# A nanobody against a Paracaedibacteraceae ribbon-helix-helix protein

The target, a ribbon-helix-helix domain-containing protein from Candidatus Paracaedibacteraceae (possibly one domain of it): MSGIVKKSVDLFGHQTSVSMEKEFWAALDIIAKKDKKSIRQIILDVDTKRLQEGSVYNLSGSLRVHILEYILSECGPDEKNWNSFEKKYDTIF

The starting nanobody: QVQLVESGGGLVQPGGSLRLSCAASGFSVSQAVMYWVRQAPGKGPEWLSHMNRYTGTKKYTDSVKGRFTISRDNAKNTLYLQMNSLKPDDTAVYYCVALIVLGSITWYWGQGTQVTVSS

Predicted complex (target, then binder):
């Protein structure tokens, strides 16, 4: 019924459940292909980083933040501040 | 208070090398997507390279790939750009840039450091 897709991932001998909207799974697959990494390796990298920095987000939330950050980073800075970035995308939306 | 301070620019002959540094304060470089961007006279900003903070993946624009290397030293809270085989076309102001997504979506820019490649 929902667009939420739950997948089980083995992280160093522990089965961990990841729940994300199917659009985020699709985005993660695109990212994995572009960066020539497996989805599992990206999930492991994000889980490791979130734990090292004491993130308040669970693994699924951290993955959504990673996907958002990746997309924003691929847009890159075209001007010196966020306001210029927002103006650029305000015209599109 | 976030600050980024670039150093290491200067005048160098074609074929030479320089290493740029960017000292960060107010955040850890490991908490941000870190970039090098340059702006040549009369041109808009050109993205050169960035590092993903989760995976450590490094990306480069084609014009610098194989010649420039981005790196960071988390203990010194410093980002680097090693520039080899410099060409006159590399003459520009070089900026350190940080994208911080956690908490807010905010871009921070340094003041820039001049690199001049000339005989």
């Amino acid at each position: 019924m929902s667009g939420i897709v739950k997948k089980s991932v083995d992280l160093f001998g522990h089965q961990t459940s990841v729940s994300m909207e199917k659009e985020f799974w699709a985005a993660l697959d695109i990212i994995a292909k572009k960066d020539k990494k497996s989805i599992r390796q990206i999930i492991l990298d994000v889980d490791t980083k979130r734990l090292q920095e004491g993130s308040v987000y669970n693994l699924s939330g951290s993955l959504r933040v990673h996907i958002l950050e990746y997309i924003l980073s691929e847009c890159g800075p075209d001007e010196k501040n966020w306001n210029s970035f927002e103006k650029k995308y305000d015209t599109i939306f | 208070q976030v600050q980024l301070v670039e150093s290491g620019g200067g005048l160098v002959q074609p074929g030479g090398s320089l290493r740029l540094s960017c000292a960060a304060s107010g955040f850890s470089v490991s908490q941000a997507v870190m970039y090098w961007v340059r702006q040549a006279p009369g041109k808009g900003p050109e993205w050169l390279s960035h590092m993903n903070r989760y995976t450590g993946t490094k990306k480069y624009t084609d014009s610098v790939k194989g010649r420039f290397t981005i790196s960071r030293d988390n203990a010194k809270n410093t980002l680097y750009l090693q520039m080899n085989s410099l060409k006159p076309d590399d003459t520009a102001v070089y900026y350190c840039v940080a994208l911080i997504v956690l908490g807010s979506i905010t871009w921070y820019w340094g003041q820039g450091t001049q690199v001049t490649v000339s005989s």

The site is mostly helical, running from the target's Asp35 and Lys37 through Asp45, Val46, Lys49 and Glu53 to the stretch from Ser62 to Pro77. The binder's CDR2 faces many of the charged residues, while CDR3 lies against the target's Leu72 and Pro77. Numbering is sequential along each chain, rather than following an antibody scheme. Every structure and binding effect here is computed, not measured.

## Trial 1: valine 97 to glutamine, leucine 99 to valine, leucine 102 to phenylalanine

These CDR3 mutations rank worse than the start, and no reliable pose emerges. The original side chains touch the target's Pro77, Leu72 and Tyr57, respectively. A polar group at 97 or a shorter reach at 99 could weaken this nonpolar packing, but the cause is unresolved.

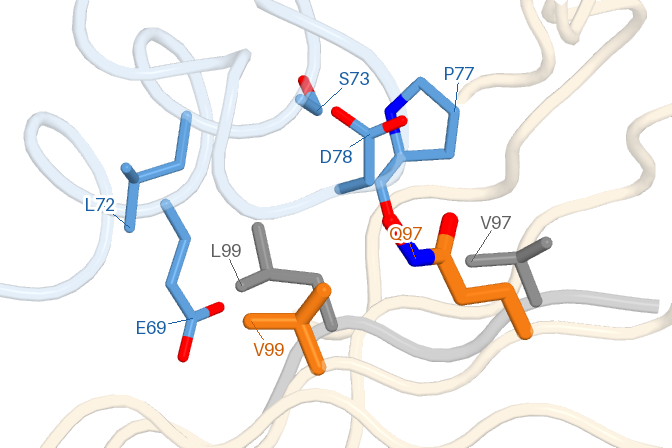
Valine 97 to glutamine and leucine 99 to valine near the target's Leu72 and Pro77, with old side chains gray, new ones orange and target residues blue. Throughout, dashed lines are the polar contacts of just the one model drawn; a bond that most other predictions lack is treated as absent in the text.

## Trial 2: arginine 53 to tyrosine, lysine 59 to asparagine

Predicted binding is weaker with this CDR2 pair. The binder's Arg53 forms salt bridges with the target's Glu53 and Glu69, whereas tyrosine only rests against Lys49 and Glu69. The binder's Lys59 pairs with the target's Asp35 and Glu74 and hydrogen-bonds to Tyr70; asparagine merely grazes Glu74. Removing positive charge from an acidic surface probably hurts, though either mutation could dominate.

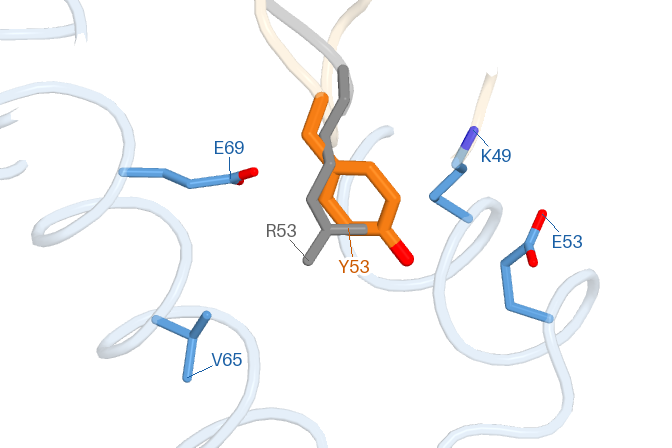
Arginine 53 to tyrosine beside the target's Lys49, Glu53 and Glu69.

## Trial 3: tyrosine 35 to glutamine, asparagine 52 to aspartate

The pair ranks better and becomes the running best. In CDR1, Tyr35 hydrogen-bonds to the target's Ser73 backbone and packs against Ser73 and Pro77, which glutamine only brushes. CDR2 position 52 skims the target's His66 and Tyr70 before and after. Lost contacts do not explain a gain; perhaps the ring crowds the site, but the mutations are not separated.

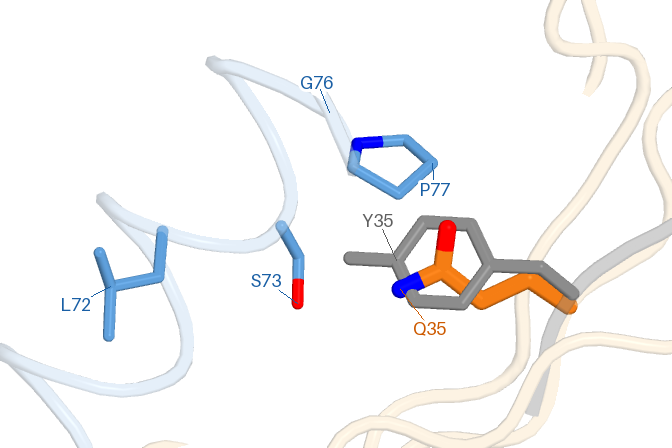
Tyrosine 35 to glutamine near the target's Ser73 and Pro77.

## Trial 4: tyrosine 54 to phenylalanine

The ranking is about the same, and the mutation is set aside. This CDR2 ring still sits against the target's Val46, Lys49, Val65 and His66, but no longer Glu69. The hydroxyl appears dispensable.

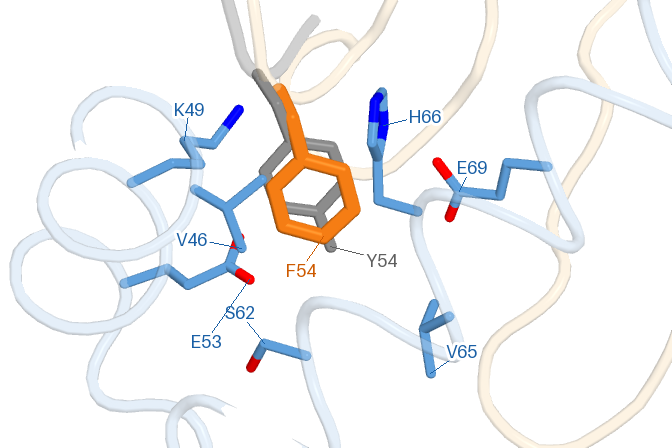
Tyrosine 54 to phenylalanine among the target's Val46, Lys49, Val65 and His66.

## Trial 5: arginine 53 to leucine, leucine 102 to threonine

This variant ranks far worse and cannot be placed confidently. Leucine cannot make arginine's salt bridges to the target's Glu53 and Glu69, and threonine offers Tyr57 less nonpolar surface. Together with trial 2, this casts suspicion on losing the binder's Arg53, without isolating it.

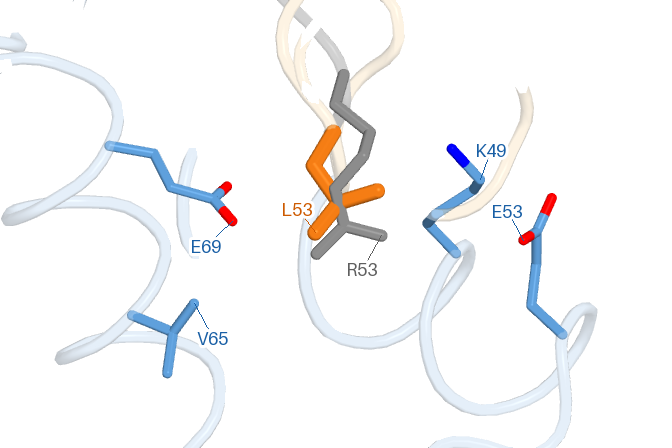
Arginine 53 to leucine near the target's Glu53 and Glu69.

## Trial 6: threonine 57 to isoleucine, leucine 102 to valine

Predicted binding is essentially unchanged. In CDR2, position 57 trades a hydrogen bond to the target's Lys37 for packing against Asp35 and Lys37. Valine at 102 still reaches the target's Tyr57. Both positions seem tolerant, but neither mutation is kept.

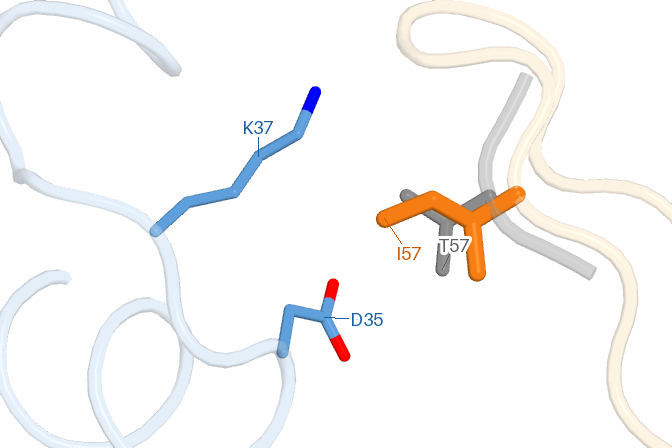
Threonine 57 to isoleucine beside the target's Asp35 and Lys37.

## Trial 7: threonine 57 to aspartate

This mutation ranks level with the running best, which stays. Aspartate turns the hydrogen bond with the target's Lys37 into a salt bridge, but also approaches the negative Asp35. Attraction and repulsion may cancel, and the binder's Trp107 also loses touch with the target's Gly76 and Pro77.

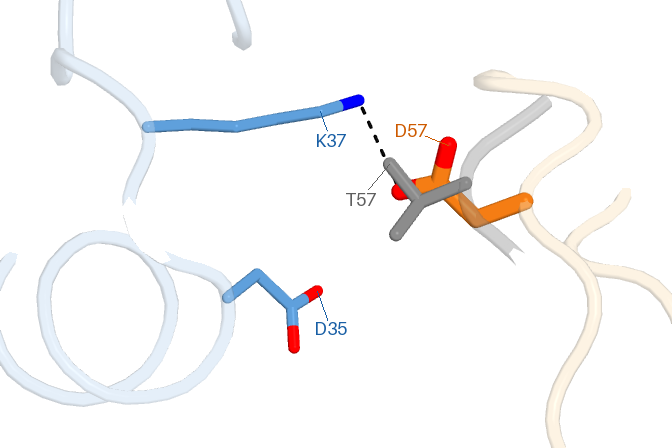
Threonine 57 to aspartate near the target's Asp35 and Lys37.

## Trial 8: lysine 59 to arginine, leucine 102 to tyrosine

The ranking hardly moves, so the pair is left behind. Arginine retains the salt bridge to the target's Asp35, loses the one to Glu74, and packs against Tyr70 instead of hydrogen-bonding. Tyrosine at 102 finds no lasting contact. Either basic residue seems to serve at 59, and the contacts with the target's Glu74 and Tyr57 look expendable.

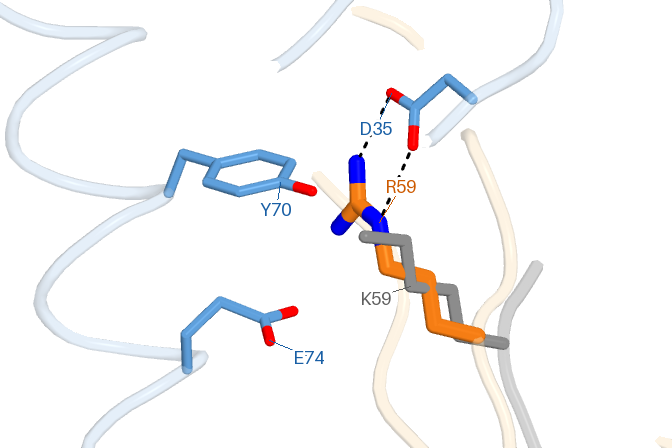
Lysine 59 to arginine among the target's Asp35, Tyr70 and Glu74.

## Trial 9: aspartate 52 to leucine, threonine 55 to tyrosine

With these CDR2 mutations, the design ranks worse. Leucine packs against the target's Tyr70, and tyrosine adds Lys37 to threonine's contact with Asp45. However, the binder's Thr57 loses its hydrogen bond to the target's Lys37. The larger side chains may disturb the loop's fit against this polar surface.

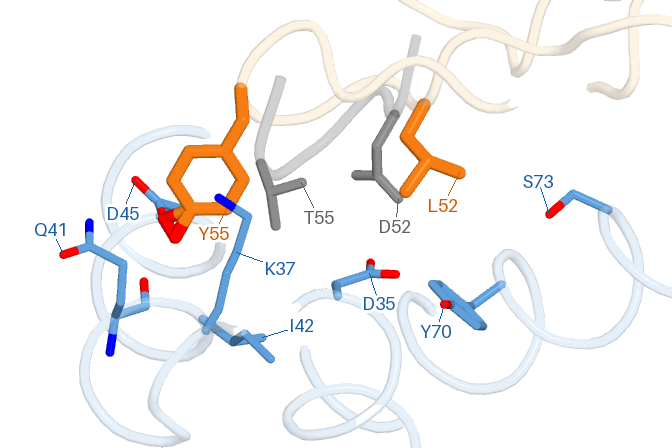
Aspartate 52 to leucine and threonine 55 to tyrosine near the target's Lys37, Asp45 and Tyr70.

## Trial 10: glutamine 31 to tyrosine

Predicted binding stays about where it was. Glutamine at this CDR1 position has no steady partner, while tyrosine leans on the target's Glu53. A ring against a charged side chain may offer little, and the mutation is dropped.

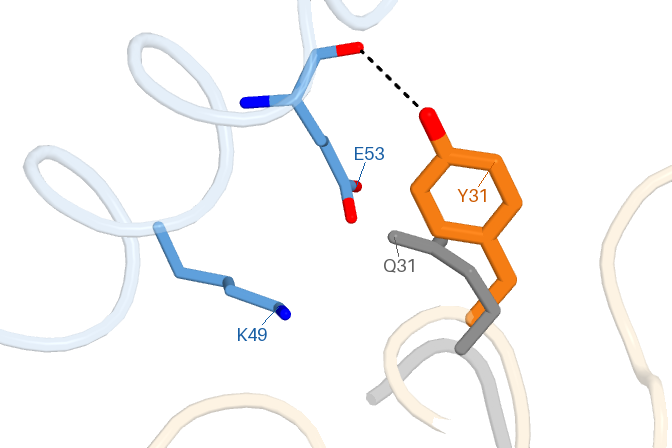
Glutamine 31 to tyrosine near the target's Lys49 and Glu53.

## Trial 11: aspartate 52 to phenylalanine, threonine 55 to isoleucine, threonine 57 to serine

The combination ranks far worse. Phenylalanine presses against the target's His66, Tyr70 and Ser73, isoleucine adds His66 to the Asp45 contact, and serine scarcely reaches Lys37. Meanwhile, the target's Lys49 loses its contacts with the binder's Ser30 and Tyr54, and the binder's Arg53 loses its bridge to the target's Glu53. As in trial 9, bulk at 52 and 55 may add packing at the expense of more useful interactions.

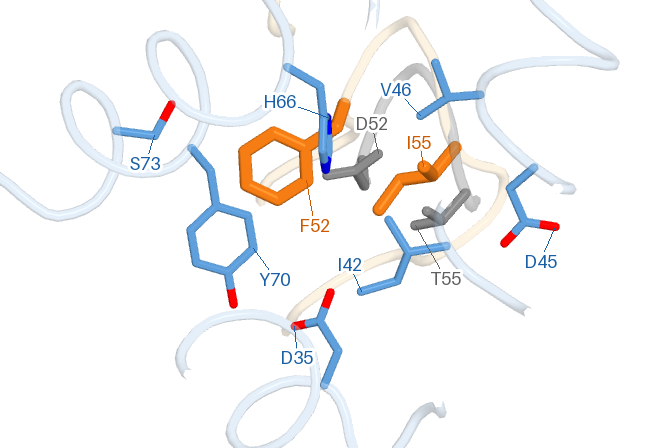
Aspartate 52 to phenylalanine and threonine 55 to isoleucine near the target's Asp45, His66 and Tyr70.

## Trial 12: tyrosine 54 to phenylalanine, threonine 57 to aspartate, leucine 102 to glycine

Predicted binding is stronger, and all three mutations enter the running best. Phenylalanine keeps most of tyrosine's packing, aspartate pairs with the target's Lys37, and glycine gives up Tyr57. The backbone of the binder's Arg53 gains a hydrogen bond to the target's Lys49, as it also does in trials 4 and 7. Since the first two mutations are each neutral alone, the gain may come from their combination or from glycine relaxing CDR3.

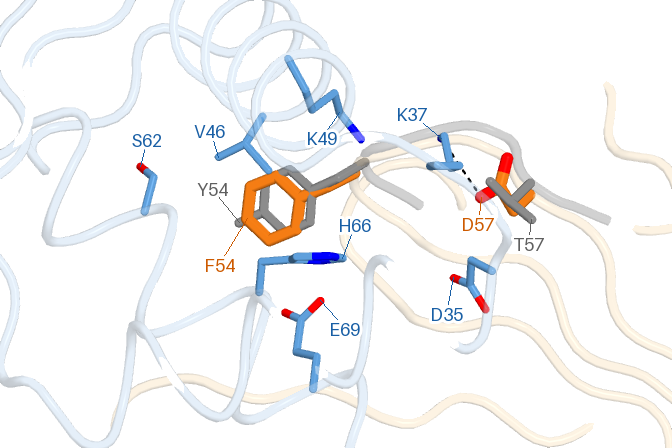
Tyrosine 54 to phenylalanine and threonine 57 to aspartate near the target's Lys37, Val46, Lys49 and His66.

## Trial 13: threonine 55 to proline, serine 104 to threonine, isoleucine 105 to valine

This set ranks far worse than the new running best, and the pose shifts. Proline loses the target's Asp45. In CDR3, position 104 remains without a steady partner, and valine still touches the target's Leu72. The binder's Phe54 and Lys59 lose the target's Val65 and Glu74, respectively. Proline may distort CDR2, although the shorter side chain at 105 could contribute.

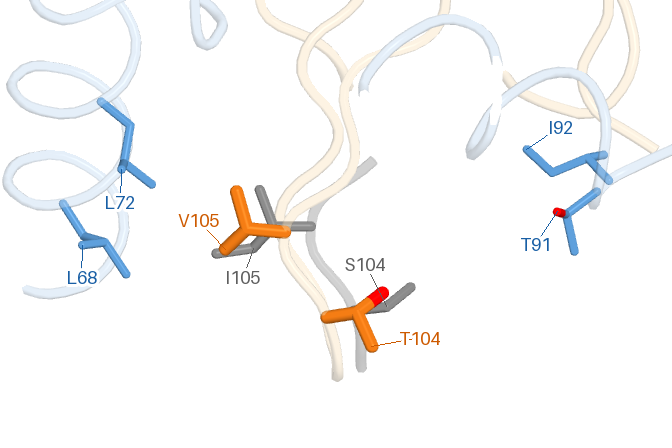
Serine 104 to threonine and isoleucine 105 to valine near the target's Leu68 and Leu72.

## Trial 14: isoleucine 100 to arginine

The ranking shows no real change, and isoleucine stays. Neither side chain at this CDR3 position makes steady contact with the target, which probably explains the tolerance.

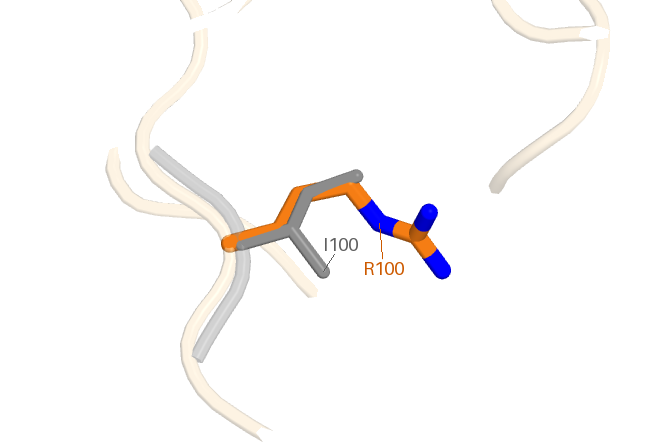
Isoleucine 100 to arginine, with no target residue close enough to draw.

## Trial 15: serine 30 to aspartate, isoleucine 105 to threonine, tryptophan 107 to glutamine

The result ranks far worse, with no dependable pose. In the running best, the backbone of CDR1's Ser30 hydrogen-bonds to the target's Lys49. The binder's Ile105 touches the target's Leu72, and Trp107 covers Leu72, Pro77 and Trp82. Making both CDR3 residues polar plausibly undermines that hydrophobic patch, though the new charge at 30 may also matter.

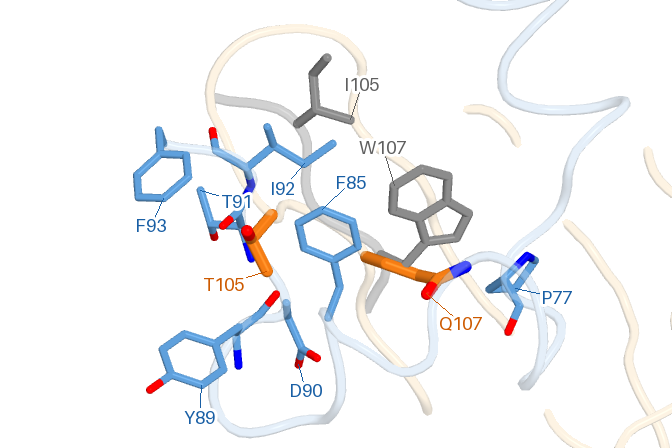
Isoleucine 105 to threonine and tryptophan 107 to glutamine, overlaid on the earlier pose near the target's Pro77, Phe85 and Ile92.

## Trial 16: phenylalanine 54 to isoleucine, aspartate 57 to alanine, isoleucine 105 to valine

Predicted binding is much weaker. Isoleucine at 54 exchanges the target's Val65 for Asp45, alanine forfeits the Lys37 salt bridge, and valine keeps Leu72. The binder's Arg53 also loses its backbone bond to the target's Lys49. A flat ring may fit position 54 better than a branched chain, but valine at 105, shared with trial 13, is also suspect.

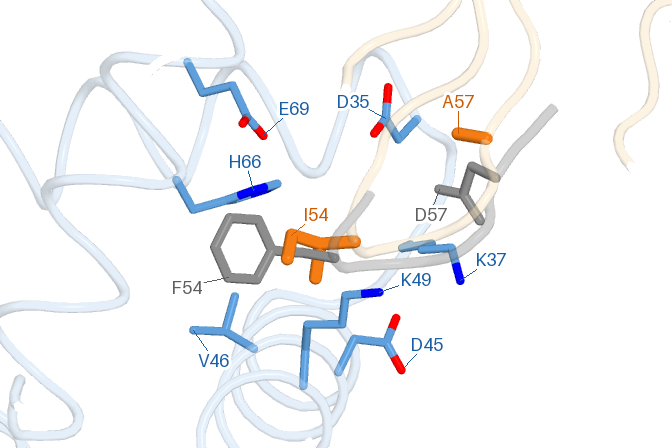
Phenylalanine 54 to isoleucine and aspartate 57 to alanine near the target's Lys37, Asp45, Val46 and His66.

## Trial 17: glutamine 35 to glycine

This mutation ranks better and is kept. Glutamine's glancing contacts with the target's Ser73 and Pro77 disappear. The binder's framework Trp47 now hydrogen-bonds to that serine's backbone, and its Gln31 meets the target's Glu53, while Trp107 leaves Leu72. Consistent with trial 3, less bulk at 35 seems to let the target settle against the framework.

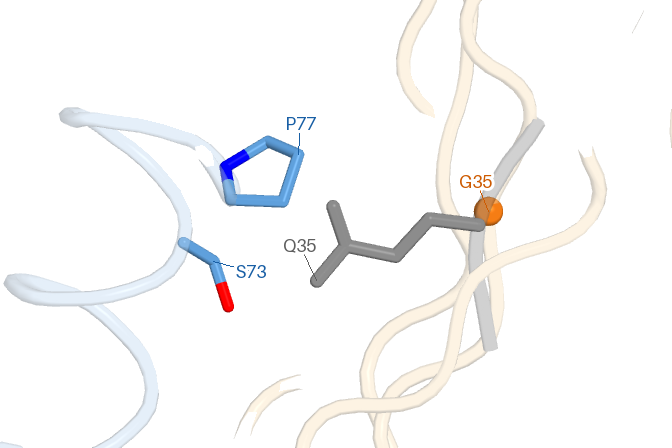
Glutamine 35 to glycine beside the target's Ser73 and Pro77.

## The final design

The best design overall comes from trial 17: QVQLVESGGGLVQPGGSLRLSCAASGFSVSQAVMGWVRQAPGKGPEWLSHMDRFTGDKKYTDSVKGRFTISRDNAKNTLYLQMNSLKPDDTAVYYCVALIVGGSITWYWGQGTQVTVSS

It ranks far better than the start and has a confidently predicted interface. It carries tyrosine 35 to glycine, asparagine 52 to aspartate, tyrosine 54 to phenylalanine, threonine 57 to aspartate and leucine 102 to glycine.

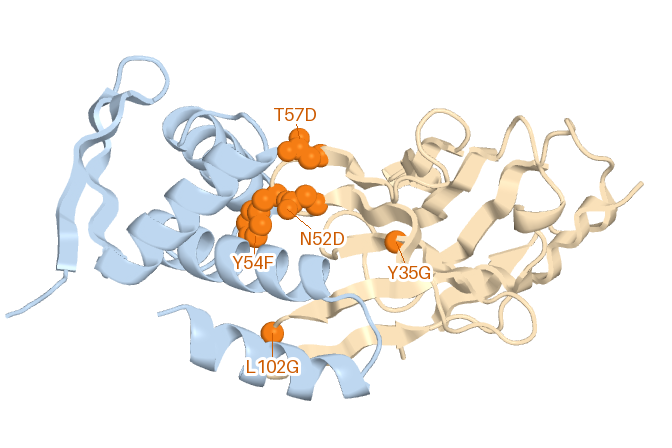
The final complex, with the target pale blue, the binder pale orange and side chains that differ from the start as orange spheres.

## What this target wants from a binder

The predictions favor a CDR2 that matches the target's charges: arginine at 53 for Glu53 and Glu69, and lysine or arginine at 59 for Asp35. An aromatic ring at binder position 54 suits the target's Val46, Lys49, Val65 and His66, with binder backbone at 30 and 53 also holding Lys49. Aspartate at 57 pairs with the target's Lys37 but gives no gain alone.

They also favor hydrophobic cover for the target's Leu72 and Pro77, supplied by the binder's Val97, Leu99, Ile105 and Trp107 and framework Val37, Trp47 and Trp109. Glycine at 35, the only improvement isolated to one mutation, appears to leave room for this fit. Binder positions 31, 100 and 102 seem more permissive.

The predictions disfavor removing the positive charges at 53 and 59, adding bulk at 52 and 55, putting proline at 55, and shrinking the CDR3 residues over the hydrophobic patch or making them polar. Each warning rests on combined mutations, so individual blame remains uncertain.